Target, a DUF3168 domain-containing protein: MSFDAKGELLTGLKANTHLVTLCTGGFHNRRAKDVNAYPRVVYTEINNSDDEFADNVAISSEVRFQLSVFTDTSSVSKETPIAKEVDEVMKELGYSRYSSIDLYEEDNQVFHKSMRYIKTFN

Starting design, a 78-residue minibinder: DDDDEENRVFTREELEAAKRSYEANPIRTLIELARLGLGRGKPAHVVLLAVAAEMDVDPEVIARDVAPAVYAESRRRQ

Predicted structure:
């Protein structure tokens, strides 16, 4: 019960000095309250859709995270360098990236690179 | 637990209801859930991140089938 994947992830992100320097808006679990800080990284544990724990069957032996890099027009050049450092942190923690997609919110000029990572353990 | 509940865009009850409705009409369910977040004043990019992660939906589906409607709805609410 005490495995703290979110705490381990946050510690790893903060330990990467280059990433911390680039990501001046910081690292946030889920959604930061009313934060307009750019660049920022938001990490969210992905809800496992396996709700079939009623019987004694499957145990989840995986942890999945979504890490989103948000930048604005003045900081968008930092999106790729930040994503590269995030990849390095996640690889060091034993995760593999299995999804990456870019979104752009035109009205607010917010760039969003969303990446998904998985770690399997047995 | 720091600020985990204050950082949630959707309540657990809302997510559970959406999960129950998802199978019958996936795209409509995702858009309706997003509208709840928009109605609380959350920006579209925040809402889309939360829908994708909490409902465990493929980001390509979000970008293709959900995001355009959510961005359009967000603009209309401004």

The site spans the target's strands and the loops and helices beside them. It offers nonpolar surface at I46, F70, I101 and V110, positive charge at R30, R31, K33, R40, R64 and R116, and negative charge at E105 and D107.

All structures and binding changes here are computed predictions, not measurements. Each step swaps binder residues in the incumbent, the best design so far.

Step 1. E54, in binder helix 3, forms a salt bridge with target R30 and a backbone hydrogen bond to target N47. Does E54S help or harm binding?

Result: It harms predicted binding severely, and the starting design stays. The variant finds no reliable placement. Serine is short and neutral, so losing the charge pair is the likely cause.

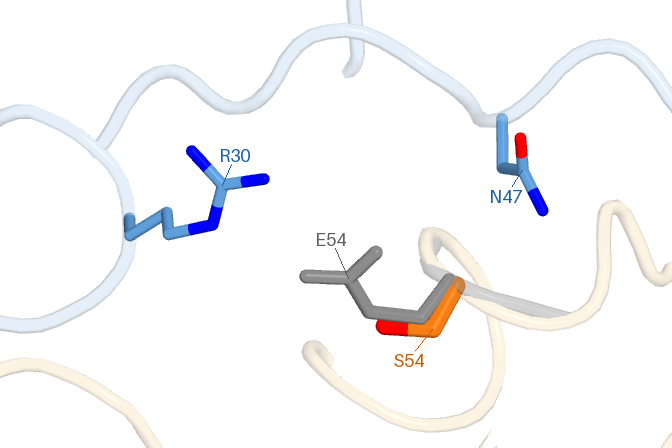
E54S overlaid on the incumbent's pose near target R30 and N47, with the old side chain gray, the new one orange and target residues blue. These views use one predicted model apiece and draw its polar contacts as dashes; the text counts only contacts that most of the models share.

Step 2. Binder D3 has no lasting contact, while H45 hydrogen-bonds to target R40 and E105 and rests against F70 and V110. If the incumbent acquires D3S/H45F, which way does binding move?

Result: Steeply downward in the prediction, with no dependable pose. Phenylalanine keeps a ring but cannot make histidine's side-chain hydrogen bonds, a plausible cause, although the swaps are not separated.

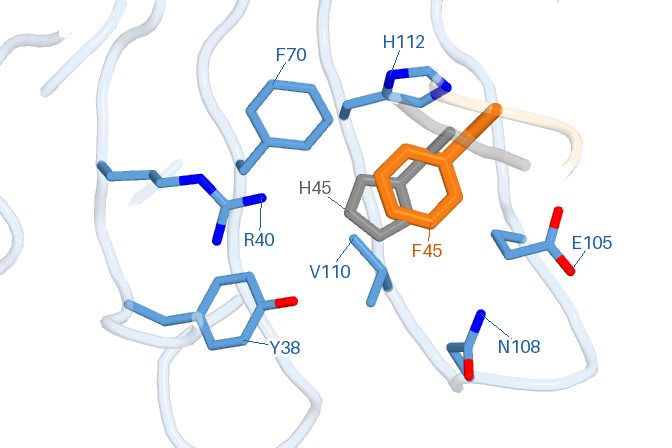
H45F among target R40, F70, E105 and V110.

Step 3. Binder A53, in helix 3, lies against target T44 and Q66 and shares a backbone hydrogen bond with N47. How does A53Y compare with the incumbent in affinity?

Result: It is predicted to fall far short, and its position is uncertain. A space that suits a methyl group probably cannot hold an aromatic ring.

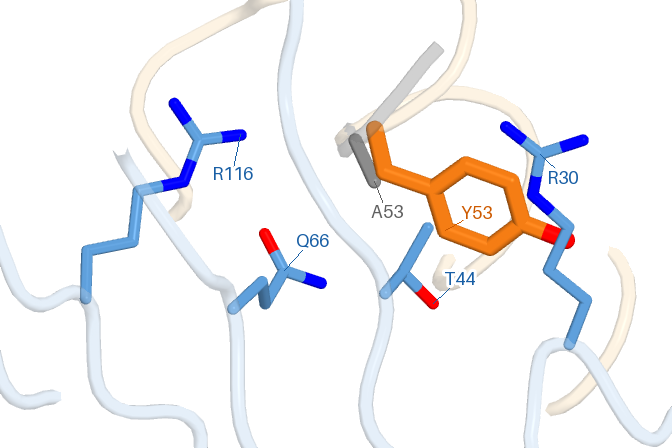
A53Y beside target R30, T44, Q66 and R116.

Step 4. Binder loop residue E6 pairs with target K33, and binder R75, in helix 4, pairs with target D107. Does E6D/R75H make the association less stable?

Result: Yes, the modelled association is less stable. Both salt bridges go. Binder D6 makes a backbone hydrogen bond to target R31, H75 hydrogen-bonds to target D107, and binder D4 takes over target K33. These replacements may not repay the losses, but neither swap can be blamed alone.

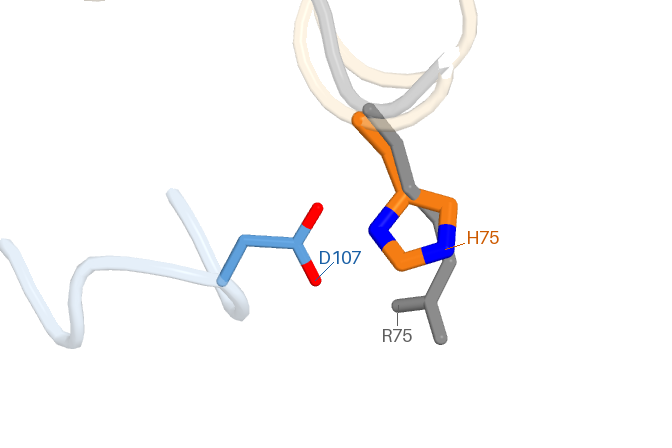
R75H beside target D107.

Step 5. Binder A53 still sits close against target T44 and Q66. Is A53L a help or a harm?

Result: A serious harm to predicted binding, leaving no trustworthy pose. Since leucine and tyrosine both fail, bulk is the likely problem where the backbones meet.

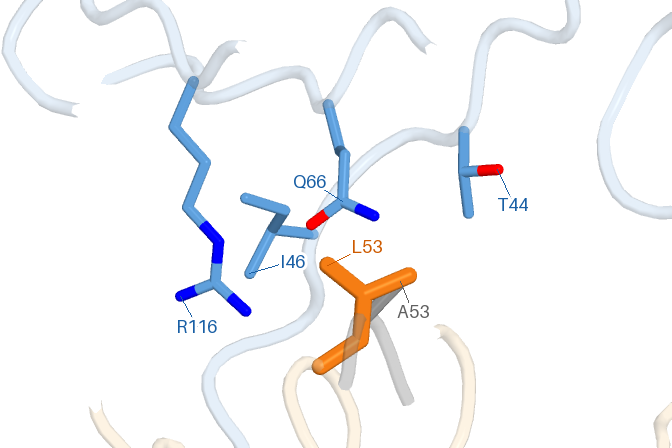
A53L among target T44, I46, Q66 and R116.

Step 6. Binder H45 links target R40 and E105. A helical turn along, binder L49 contacts target V42, S68 and F70. Where would H45R/L49I take binding?

Result: Far downward, by prediction, with no settled arrangement. Arginine may be repelled by target R40, and isoleucine's branching near the backbone may fit poorly, but their effects cannot be separated.

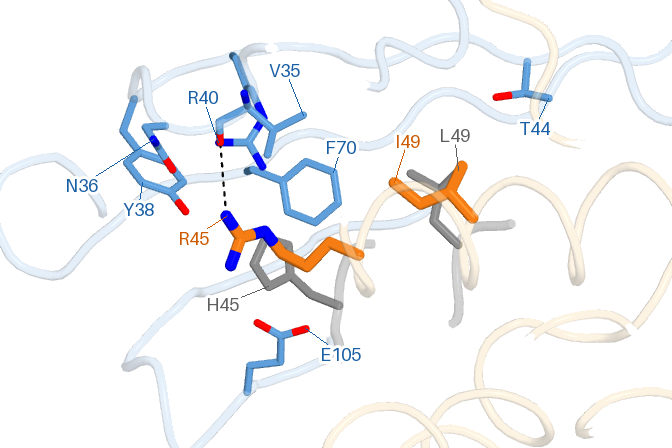
H45R/L49I near target R40, T44, F70 and E105.

Step 7. E32, in binder helix 2, makes no persistent contact with the target. How does the affinity of E32D compare?

Result: Its predicted affinity falls far below the incumbent's, and no reliable complex emerges. Contacts do not explain this. Aspartate is less favorable in helices, so the binder's own fold might suffer.

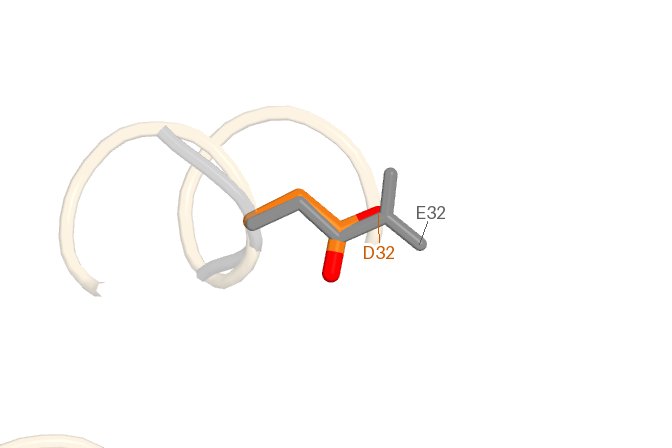
E32D overlaid on the incumbent's pose, with no target residue near enough to draw.

Step 8. Binder E54 pairs with target R30, and Y71, in binder helix 4, leans on target E105. Does E54S/Y71Q destabilize the association?

Result: Yes, greatly, in the prediction, and the pose is unresolved. E54S is damaging enough alone, so this says little about Y71Q.

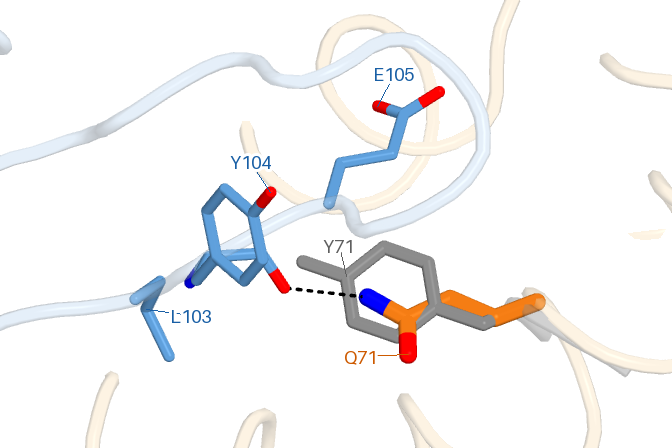
Y71Q near target L103, Y104 and E105.

Step 9. Binder loop residue K42 holds its positive charge close to target R31. Does K42Y help or harm?

Result: It helps predicted binding and becomes the incumbent. Y42 lies against target R31, and binder N7 gains contact with target R30. The swap probably removes repulsion while giving the arginine a flat surface to rest on.

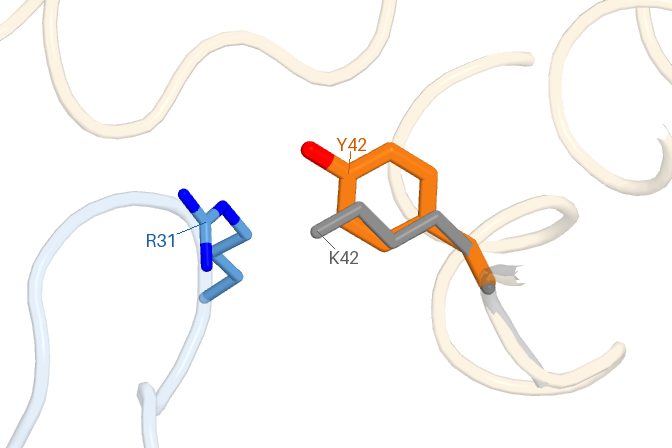
K42Y beside target R31.

Step 10. Binder N7 hydrogen-bonds to the backbone of target N29 and contacts R30 and R31. Binder V46 only grazes target R31 and V35. With N7G/V46I, which way would binding go?

Result: Downward, in the prediction. G7 keeps only a backbone hydrogen bond to target R31, I46 makes little contact, and binder E54 loses its salt bridge to target R30. A looser loop may be responsible, though neither swap is tested alone.

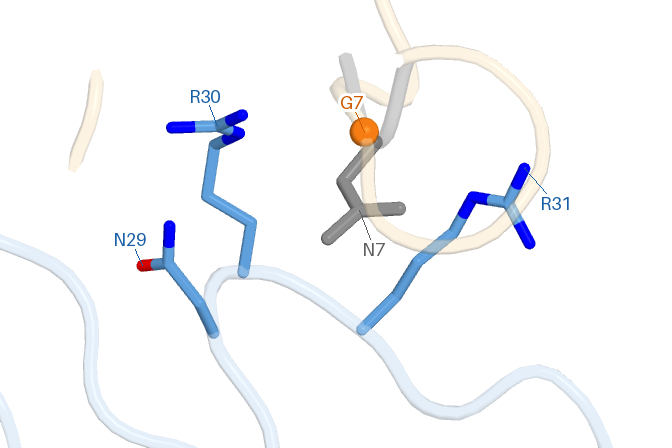
N7G beside target N29, R30 and R31.

Step 11. V46, in binder helix 3, remains at the fringe of target R31 and V35. How does V46E measure up in affinity?

Result: It is predicted to outperform the incumbent and is carried forward with K42Y. E46 settles against target R31, although binder P43 loses contact with target V35. A longer, acidic side chain plausibly suits this basic patch, even though it forms no salt bridge here.

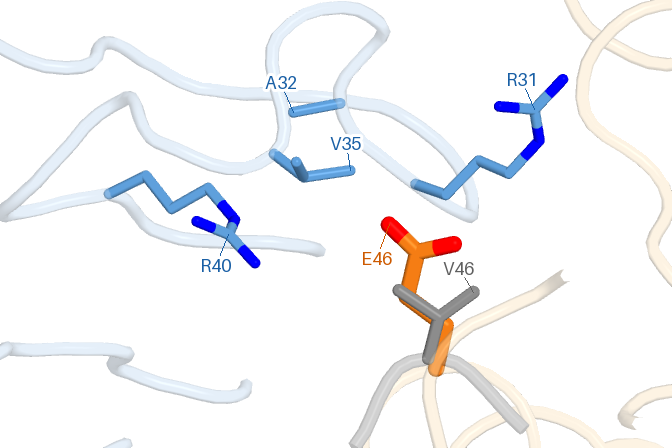
V46E near target R31, A32, V35 and R40.

Step 12. Binder E54 still pairs with target R30, while the terminal Q78 brushes target D107 and N108. Is the association less stable with E54S/Q78Y?

Result: Yes, much less stable as modelled. S54 only skims target N47 and S49, Y78 finds no lasting partner, and binder N7 slips off target R30. As in step 1, the missing salt bridge is the likely cause.

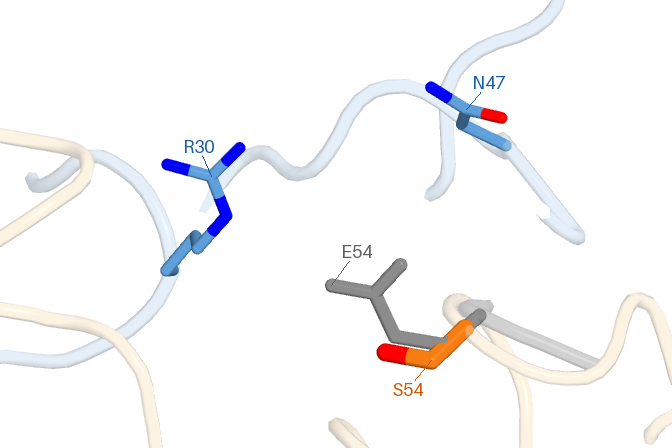
E54S near target R30 and N47.

Step 13. Binder loop residue D56 touches target I46 and forms salt bridges with R64 and R116. Does D56M aid binding or hurt it?

Result: It hurts predicted binding badly. M56 keeps contact with target I46 but loses the salt bridges, and binder D1 gains one with target K6. A long nonpolar chain may be poorly accommodated beside the target's arginines.

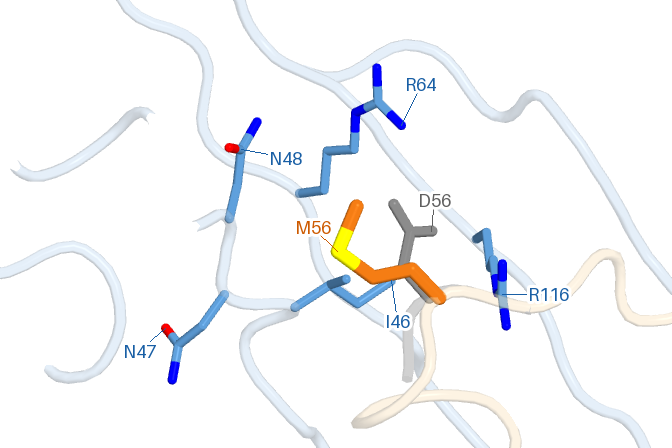
D56M among target I46, N47, R64 and R116.

Step 14. Binder D1 scarcely reaches target N29, while binder H45 hydrogen-bonds to target R40 and E105. If the incumbent takes on D1R/H45M, where does binding move?

Result: Downward, as computed. R1 has no regular partner. M45 nestles against target F70, L103, E105 and H112 without histidine's hydrogen bonds. Binder E46 trades target R31 for a salt bridge with R40, and binder L49 shifts from target V42 to H112. Packing seems a poor substitute for the polar links, though D1R may contribute.

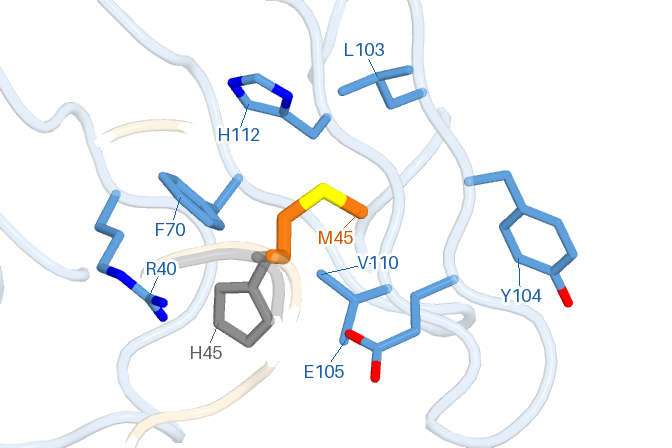
H45M among target R40, F70, L103, E105 and H112.

Step 15. Binder L49 contacts target V42 and F70, with a backbone hydrogen bond to Q66. Binder R75 forms a salt bridge with target D107. How does L49T/R75H compare in affinity?

Result: It surpasses the incumbent in predicted affinity, and both swaps are kept. T49 retains only the backbone bond, while H75 touches and hydrogen-bonds to target D107. Binder H45, A53 and P59 gain packing against target E105, Q66 and S99, respectively. The smaller threonine may let the helix seat more closely, but neither swap is isolated, and R75H also belongs to the losing pair in step 4.

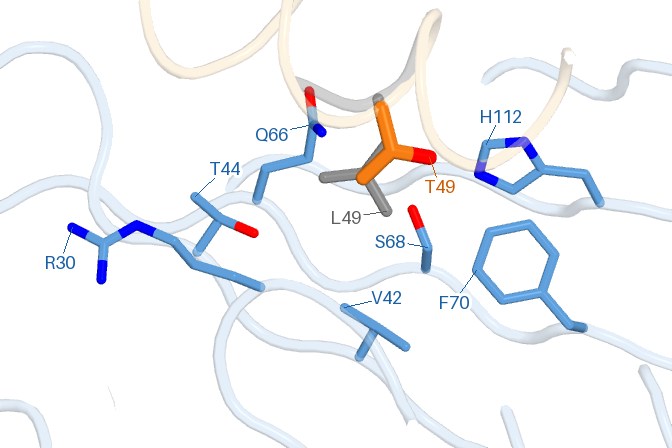
L49T near target V42, T44, Q66, S68 and F70.

Step 16. D1, at the binder's tip, now holds no consistent contact. Does D1N make the association less stable?

Result: No, predicted stability is about the same, and the incumbent stays. N1 merely brushes target K33, consistent with a chain end that contributes little.

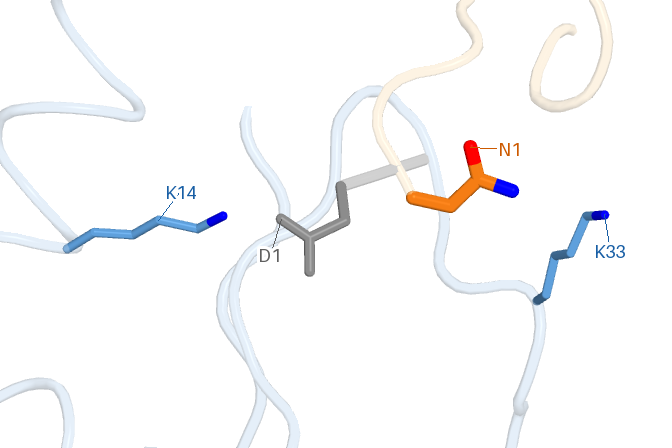
D1N near target K14 and K33.

Step 17. Binder D56 lies against target I46 and N47 and pairs with R64 and R116. Does D56P help or harm?

Result: Neither, really, in the prediction, so it is not adopted. P56 has no lasting contact, and binder K19, A53 and V57 lose interactions, while binder D4 gains a hydrogen bond to target N29. The contacts do not explain the tie. Lost salt bridges alone therefore seem insufficient to explain D56M: proline may suit the loop's shape, or the swaps adopted since may change what it tolerates.

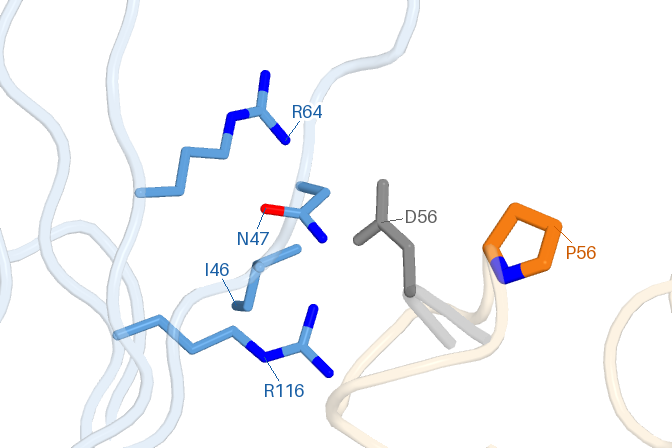
D56P near target I46, N47, R64 and R116.

The best design carries K42Y/V46E/L49T/R75H. Its interface is modelled with confidence, and it is predicted to bind far better than the start.

Final sequence: DDDDEENRVFTREELEAAKRSYEANPIRTLIELARLGLGRGYPAHEVLTAVAAEMDVDPEVIARDVAPAVYAESHRRQ

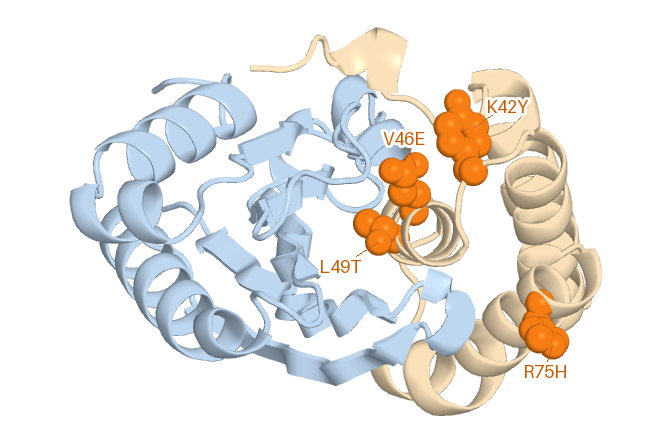
The whole final complex, with the target pale blue, the binder pale orange and the side chains of K42Y/V46E/L49T/R75H as orange spheres.

The predictions favor an interface built on binder helix 3. It wants histidine at 45 to link target R40 and E105, a small alanine at 53 against target T44 and Q66, and glutamate at 54 facing target R30. Near target R31, they prefer an aromatic tyrosine at binder 42 and an acidic glutamate at 46. Threonine at binder 49 and histidine at 75 are favored as a pair.

They argue against positive charge at binder 42, bulk at 53, serine at 54 and methionine at 56, where aspartate or proline serves. Every variant replacing binder H45 fares worse, though each carries a second swap. Binder E32 is also best kept, since even a residue with no steady target contact can matter to predicted binding.